# Shaping a minibinder against SdhE

The starting design is an 84-residue minibinder that lays a four-stranded sheet and its second helix against the FAD assembly factor SdhE.

Target sequence: MLGGGPARPDMNESHQSDPLRRARLRWRARRGLLENDLIFERFFSRYEHDLSDADVGALTRLLELSDNDLMDLLLARKEPEGELADPDVIRVLELLRNA

Starting design: SEEFRRQLRELARDYGIYIRDGAALVMMVRKPGGVVVRVYAEERGEKVILRSIFEVRGRVEVLEQTYESGEAALRQLRYYKEHQ

A model of the two together, with the target as the first chain:
Amino acid sequence: MLGGGPARPDMNESHQSDPLRRARLRWRARRGLLENDLIFERFFSRYEHDLSDADVGALTRLLELSDNDLMDLLLARKEPEGELADPDVIRVLELLRNA
Amino acid sequence: SEEFRRQLRELARDYGIYIRDGAALVMMVRKPGGVVVRVYAEERGEKVILRSIFEVRGRVEVLEQTYESGEAALRQLRYYKEHQ
């Protein structure tokens, strides 16, 4: 069995164990605005296999923005506000900005 | 629309699959790890749904993307084809 300490199954770890969900996220990030798509491609090349489910949730919220709003955030023309101003989104956005 | 369906049939010519009225398999891409992505296009009024089905070893995940017009959907499909 597992090595000791509390063995809580993390119901949110499904992203890394599921190649379908990894492929789905990367597919969704290809939105047809080339500058943003290149940023996401570099990000996934570096971090794809290290993303937690919380990271994926934050990425998903960013990917629901319009292309222009997303570009403004990626290029640091604006900072996250409202529902986007949470630690997971801020952390992931910094990774995207430095990719 | 007639132009949308014509362009869809052109995109889907290699697959030749109709799943239901207005829905067509328009793209199939193989990804690392044995994952296959099949993209279906379906008209819903003036909007178009692109349904991407990700499959490996019998397991399936789905992504649905809604576009405001056939032109917007076709633009995205051509982008996917060009940047696989």
């Amino acid at each position: 069995m597992l090595g000791g300490g509390p063995a809580r199954p993390d119901m949110n770890e499904s992203h890394q164990s599921d190649p379908l969900r990894r492929a789905r996220l990367r597919w969704r990030a290809r939105r047809g605005l080339l500058e943003n798509d290149l940023i996401f491609e570099r990000f996934f090349s570096r971090y794809e296999h290290d993303l937690s489910d919380a990271d994926v949730g934050a990425l998903t919220r960013l990917l629901e923005l319009s292309d222009n709003d997303l570009m403004d955030l990626l290029l640091a023309r604006k900072e996250p506000e409202g529902e986007l101003a949470d630690p997971d989104v801020i952390r992931v956005l910094e990774l995207l900005r430095n990719a | 629309s007639e132009e949308f369906r014509r362009q869809l049939r052109e995109l889907a010519r290699d697959y030749g699959i109709y799943i239901r009225d207005g829905a067509a398999l328009v793209m199939m891409v193989r990804k690392p790890g044995g994952v296959v992505v099949r993209v279906y296009a379906e008209e819903r009024g003036e909007k178009v749904i692109l349904r991407s089905i990700f499959e490996v070893r019998g397991r399936v995940e789905v992504l649905e993307q809604t576009y405001e017009s056939g032109e917007a959907a076709l633009r995205q499909l051509r982008y996917y084809k060009e940047h696989q």

The sheet covers a target helix bearing Leu20, Ala23, Arg24 and Trp27, while the binder's second helix and tail meet the target's Arg30 loop and nearby Asp37. All structures here are computed, and the effect of each replacement is inferred from a predicted interface rather than measured. Each step modifies the best design so far.

## The sheet and the neighboring helix

Step 1 is I17P+V35I. Binder Ile17 lies in a loop with no persistent target contact, and Val35, on strand 2, rests against target Leu20. Where these replacements are made, predicted affinity climbs. Ile35 reaches target Pro19 as well as Leu20, while Pro17 stays out of contact. The extra methyl group may bury more nonpolar surface, and proline may stiffen the loop, but their effects cannot be separated. Both are carried forward.

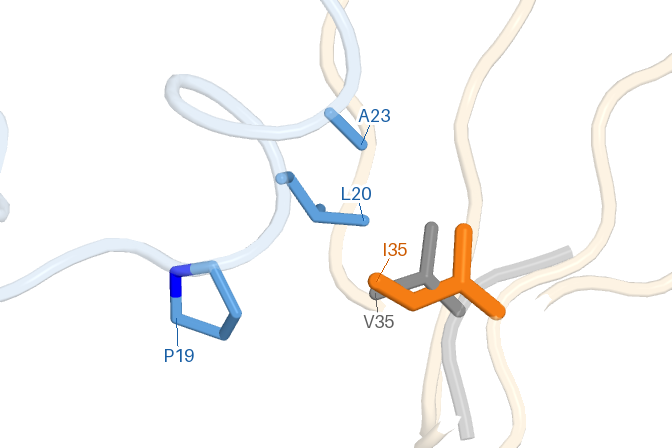
V35I beside target Pro19, Leu20 and Ala23, with the old side chain gray, the new one orange and target residues blue. Throughout, dashed lines are the polar contacts of just the one model drawn; the text goes by what most predictions agree on, which may be fewer bonds.

Step 2, I35L+F54A, changes that isoleucine and binder Phe54, whose ring extends from strand 3 onto target Ala23, Arg24 and Trp27. The mutant should bind far less avidly than the best design so far. No reliable binding pose emerges. Removing the ring probably leaves a hollow, although leucine's different branching may also matter.

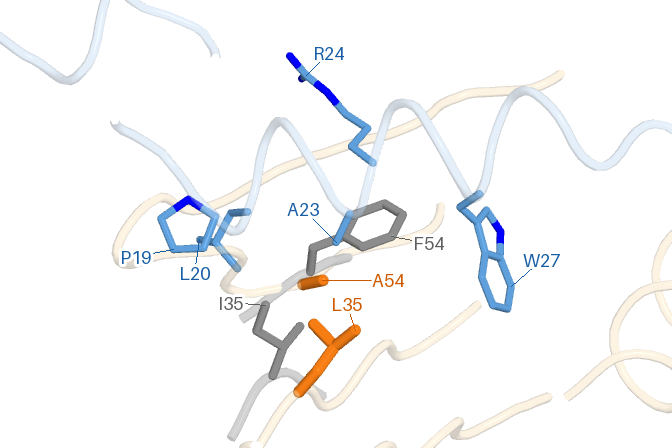
I35L+F54A overlaid on the earlier pose, with target Pro19, Leu20, Ala23, Arg24 and Trp27.

Step 3 is Q76D+H83Q. Binder Gln76, on helix 2, hydrogen-bonds to the backbone of target Arg30 and touches Arg31; the backbone of binder His83 also bonds to Arg30. The predicted outcome is a loss. Asp76 forms a salt bridge with target Arg31, and Gln83 bonds to Arg30. Binder Val39 gains contact with target Trp27, but binder Tyr80 loses a hydrogen bond to it. The new, probably exposed charge pair may not repay this rearrangement.

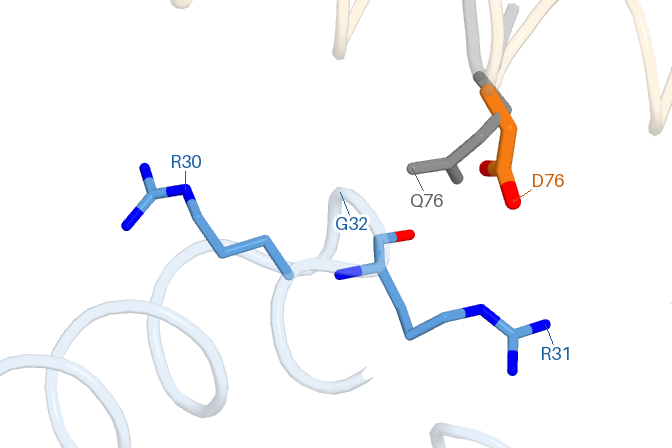
Q76D beside target Arg30, Arg31 and Gly32.

Step 4 is E61K+Y79F. Binder Glu61, on strand 4, lies against target Leu20, near Asp18, and forms salt bridges with Arg21 and Arg24. Binder Tyr79 touches target Gly32 and hydrogen-bonds to Asp37. The variant is expected to fall far short of the best design so far, and its placement is uncertain. A long, positive lysine may fit poorly beside the arginines, while phenylalanine lacks tyrosine's bonding hydroxyl.

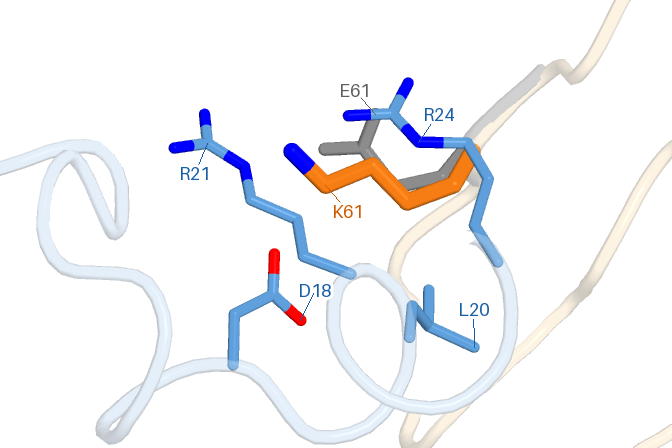
E61K overlaid on the earlier pose, with target Asp18, Leu20, Arg21 and Arg24.

## Strands 3 and 4 along the target helix

Step 5, F54V+H83A, replaces the binder's ring beside target Trp27 and its histidine beside target Arg30. The pair is predicted to strongly disfavor binding, leaving no dependable contacts to inspect. Valine suits a strand and is hydrophobic, but it probably cannot span the surface that phenylalanine covers.

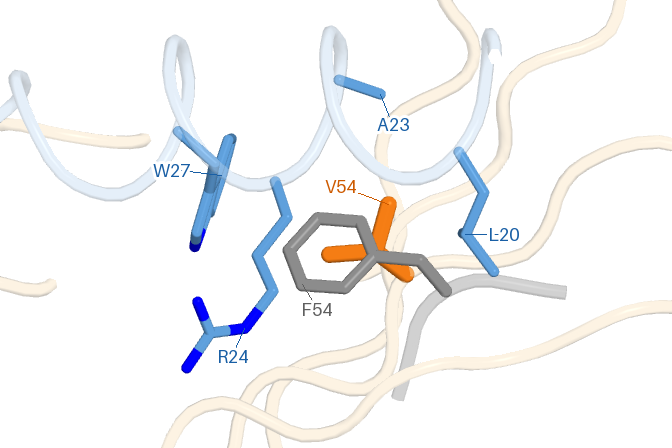
F54V with target Leu20, Ala23, Arg24 and Trp27.

Step 6 builds E61K+Q76E, altering the binder's partner for target Arg21 and Arg24 and its hydrogen-bond donor to the Arg30 backbone. This variant is predicted to be much the weaker binder, with no settled pose. Lysine is common to this step and step 4, which casts suspicion on it, though glutamate also cannot donate glutamine's hydrogen bond.

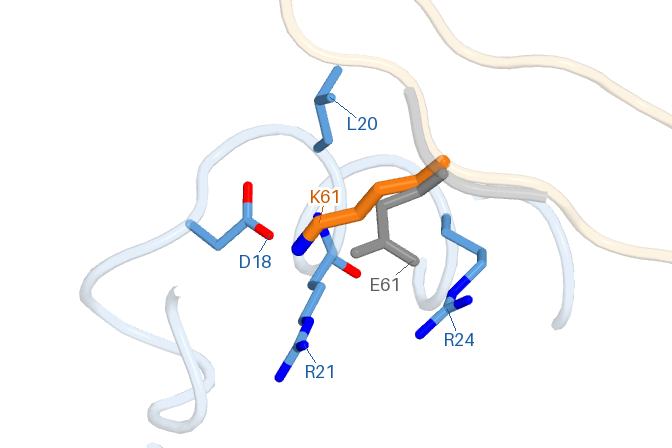
E61K superimposed on the earlier pose, near target Asp18, Leu20, Arg21 and Arg24.

Step 7, F54V+R59F, changes the central ring together with binder Arg59, which forms a salt bridge from strand 4 to target Asp18. Predicted affinity drops steeply, and the binder cannot be placed with confidence. A ring at position 59 apparently cannot make up for the one removed, and it forfeits a charge pair.

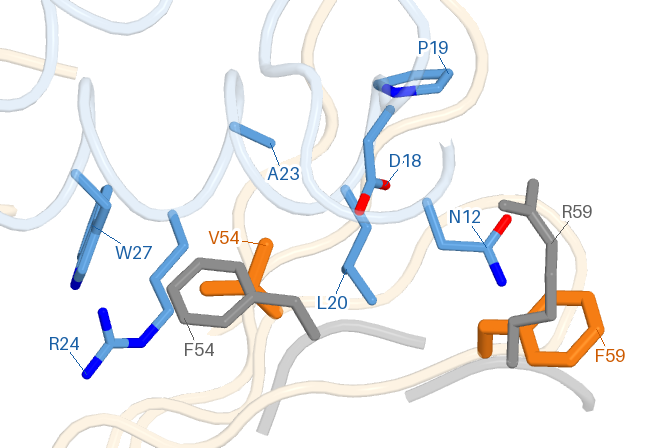
F54V+R59F with target Asp18, Leu20, Ala23, Arg24 and Trp27.

Step 8, F54V+H83Q, returns to the binder positions facing target Trp27 and Arg30. The mutant should bind far less avidly than the best design so far. Again the pose is unresolved. Valine at position 54 has now fared badly with three different companions, so loss of the ring is the simplest explanation, although it is not tested alone.

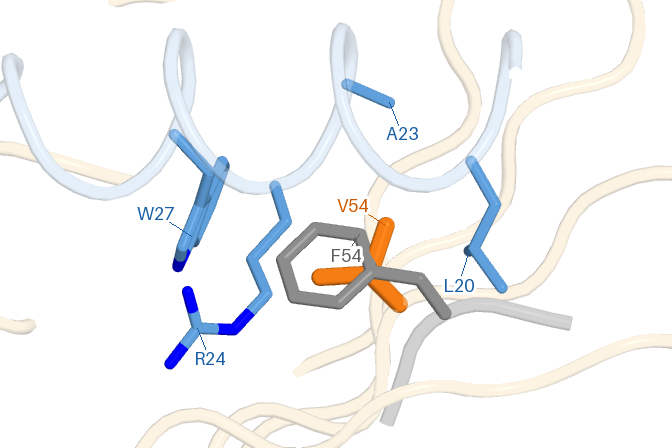
F54V beside target Leu20, Ala23, Arg24 and Trp27.

Step 9, R59M+E61Q, makes neutral the binder residues that pair with target Asp18, Arg21 and Arg24. The computed outcome is a large loss, with no trustworthy pose. Both side chains remain fairly long but cannot form salt bridges, so they may occupy this polar patch without contributing enough in return.

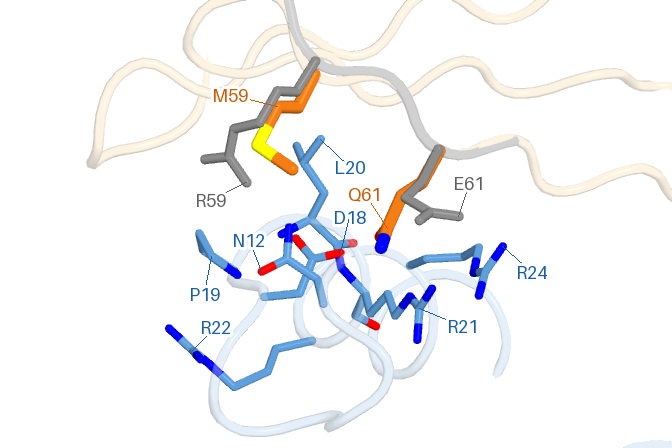
R59M+E61Q overlaid on the earlier pose, with target Asp18, Leu20, Arg21 and Arg24.

## Around target Trp27 and Arg24

Step 10 is I35V+V37F, both on binder strand 2, where Ile35 covers target Pro19 and Leu20 and Val37 meets target Trp27. The variant is expected to fall well below the best design so far, and it finds no convincing pose. Because the starting design accommodates Val35, crowding by the rigid Phe37 ring is the likelier cause.

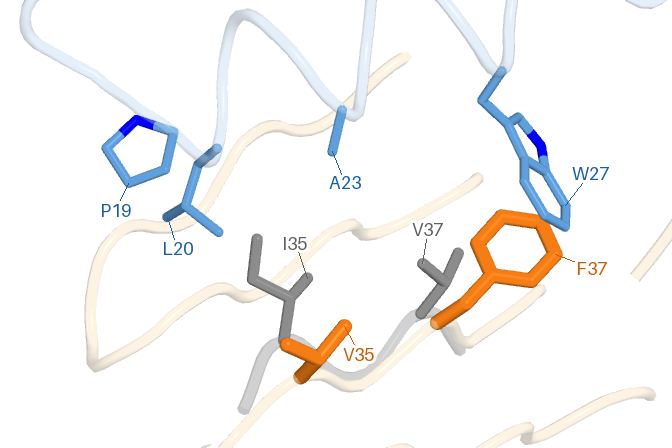
I35V+V37F overlaid on the earlier pose, with target Pro19, Leu20, Ala23 and Trp27.

Step 11, E61D+V62S, changes the binder's salt-bridging glutamate and its neighbor Val62, whose backbone bonds to target Arg24. The pair has a roughly neutral influence on predicted binding and is not kept. Asp61 touches target Leu20 and Arg24 without the salt bridges, suggesting that a shorter residue can do without them. Ser62 retains the bond, which needs no particular side chain, while binder Tyr80 loses its bond to the target Trp27 backbone.

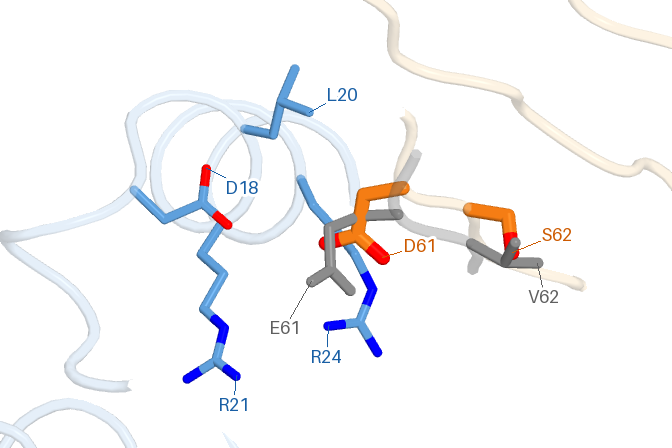
E61D+V62S with target Asp18, Leu20, Arg21 and Arg24.

Step 12 builds V39L+E61F. Binder Val39, on strand 2, only grazes target Trp27, while binder Glu61 sits among target Leu20, Arg21 and Arg24. The variant is modelled as by far the weaker binder, and its contacts cannot be assigned. Phenylalanine may be too bulky for position 61, although the larger leucine could contribute.

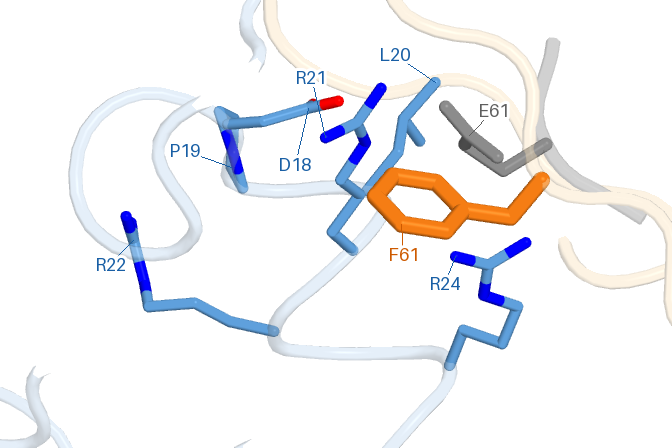
E61F overlaid on the earlier pose, with target Asp18, Leu20, Arg21 and Arg24.

Step 13 is D14Y+Y80L. Binder Asp14, on helix 1, makes no lasting target contact; Tyr80, on helix 2, hydrogen-bonds to target Trp27 and lies against it and Arg30. Predicted affinity is essentially preserved, and the pair is not adopted. Tyr14 stays uninvolved, Leu80 touches both target residues, and binder Arg59 gains contact with target Leu20. Nonpolar contact therefore seems to matter more than hydrogen bonding at position 80.

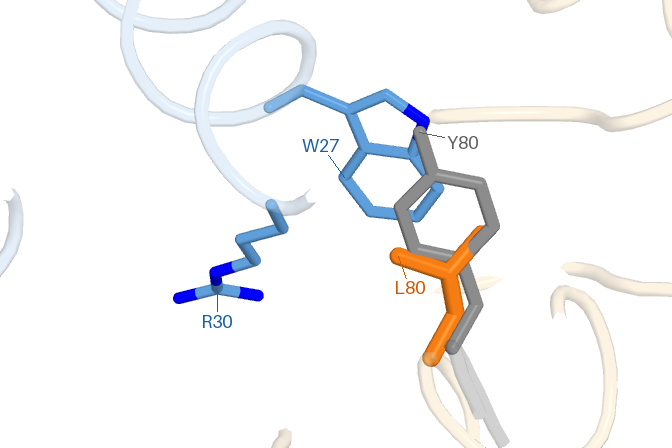
Y80L beside target Trp27 and Arg30.

Step 14, F54W+V60F, enlarges the binder's ring over target Ala23, Arg24 and Trp27, along with a strand 4 valine that brushes target Leu20. The mutant should bind far less avidly than the best design so far. No clear pose results. Position 54 may have an upper size limit as well as a lower one, though Phe60 could also interfere.

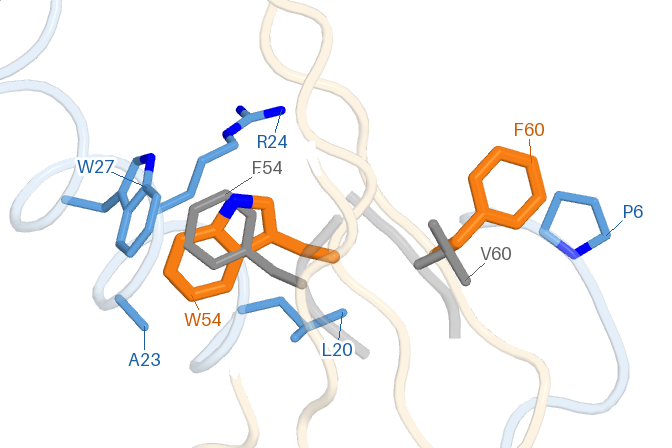
F54W+V60F with target Pro6, Leu20, Ala23, Arg24 and Trp27.

## The flanks of the interface

Step 15 is E61A+H83F. Binder Glu61 pairs with target Arg21 and Arg24 near Asp18, and binder His83 bonds through its backbone to target Arg30. The predicted outcome is a gain, and both replacements are carried forward. Ala61 still touches target Leu20 and Arg24, while Phe83 leans on Arg30. Alanine may ease crowding and repulsion from Asp18, and phenylalanine may cover the arginine's nonpolar stem. Neither can be credited alone.

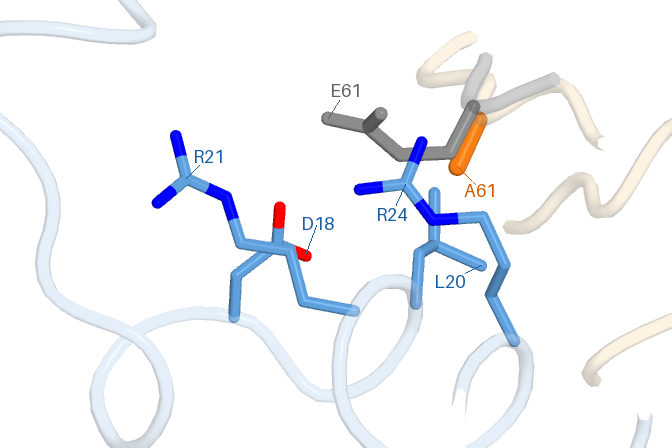
E61A with target Asp18, Leu20, Arg21 and Arg24.

Step 16 is Q76N+Y79A, on binder helix 2. Gln76 bonds to the target Arg30 backbone, and Tyr79 covers target Gly32 and bonds to Asp37. The variant is expected to fall short of the best design so far. Asn76 bonds instead to the target Arg31 backbone, and Ala79 scarcely reaches Gly32. At target Trp27, binder Val29 gains contact and Tyr80 loses a hydrogen bond. The shorter side chains probably hold this region less well.

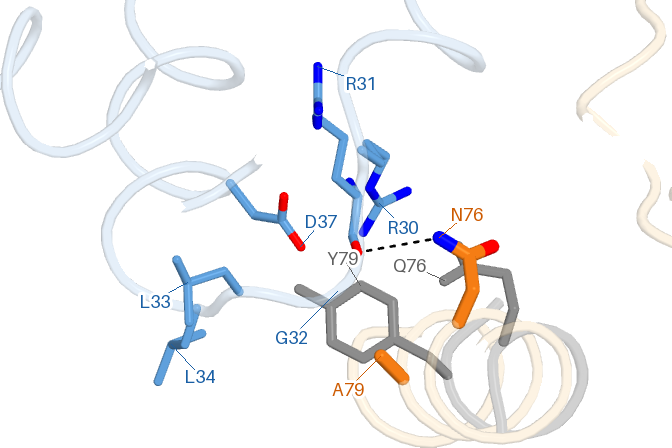
Q76N+Y79A with target Arg30, Arg31, Gly32 and Asp37.

Step 17, V37M+V56A, replaces binder valines that touch target Trp27 from strand 2 and target Leu20 from strand 3. The pair favors binding in the prediction and is carried forward. Met37 lies against Trp27, Ala56 only skims Leu20, and binder Tyr80 loses its hydrogen bond to Trp27. Flexible methionine may mold to the indole ring better than phenylalanine could, but the contacts alone do not explain the gain.

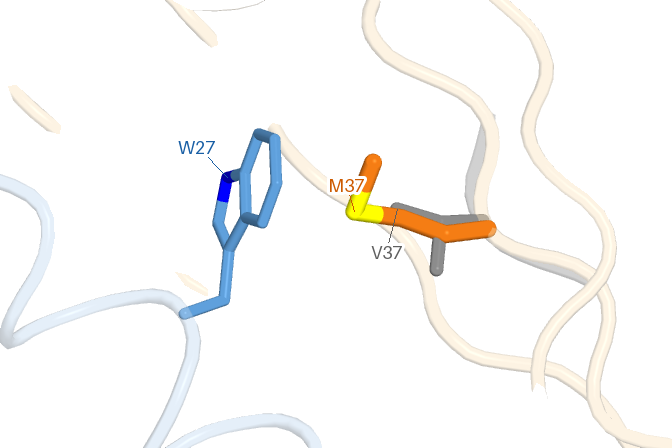
V37M beside target Trp27.

Step 18 builds K31E+V60I. Binder Lys31, on strand 1, lightly touches target Ala23 and Trp27, and binder Val60 grazes target Leu20. The variant is predicted to be much the weaker binder. Both new residues remain marginal contacts, yet binder Ala61 parts from target Arg24 and binder Phe83 loses a backbone bond to target Arg30. The binder may have shifted, but local contacts do not account for so large a loss.

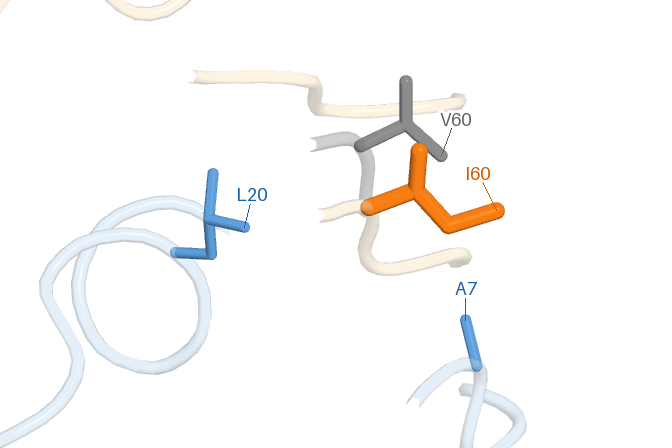
V60I with target Ala7 and Leu20.

## The interface as a whole

The best design overall comes from step 17. It carries I17P+V35I+V37M+V56A+E61A+H83F, has a confidently modelled interface, and is predicted to bind far better than the starting design.

Final design: SEEFRRQLRELARDYGPYIRDGAALVMMVRKPGGIVMRVYAEERGEKVILRSIFEARGRVAVLEQTYESGEAALRQLRYYKEFQ

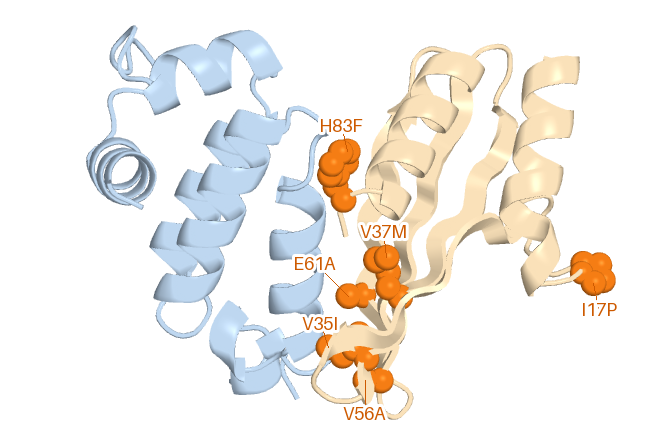
The final complex, with the target pale blue, the binder pale orange and side chains that differ from the start as orange spheres.

The predictions favor a closely fitted hydrophobic surface along the target helix. Binder Phe54 is its center, and every variant with a smaller or larger residue there fares much worse. Around it, they favor Ile35 against target Pro19 and Leu20, and methionine or valine rather than phenylalanine at position 37. Binder Ser52 bonds to target Trp27, and binder Leu63 meets target Arg24 and Arg28, though neither is varied.

On strand 4, the favored arrangement keeps Arg59 paired with target Asp18, the backbone of position 62 bonded to target Arg24, and a small residue at 61. Toward the target loop, it keeps binder Gln76 and Tyr79 as hydrogen-bonding partners, tyrosine or leucine at 80, and phenylalanine at 83.

The predictions argue against lysine, glutamine or phenylalanine at binder position 61, added bulk at 60, and charge reversal at 31. Because every replacement is tried with a partner, these preferences are firmest where several steps agree, as at positions 54 and 61.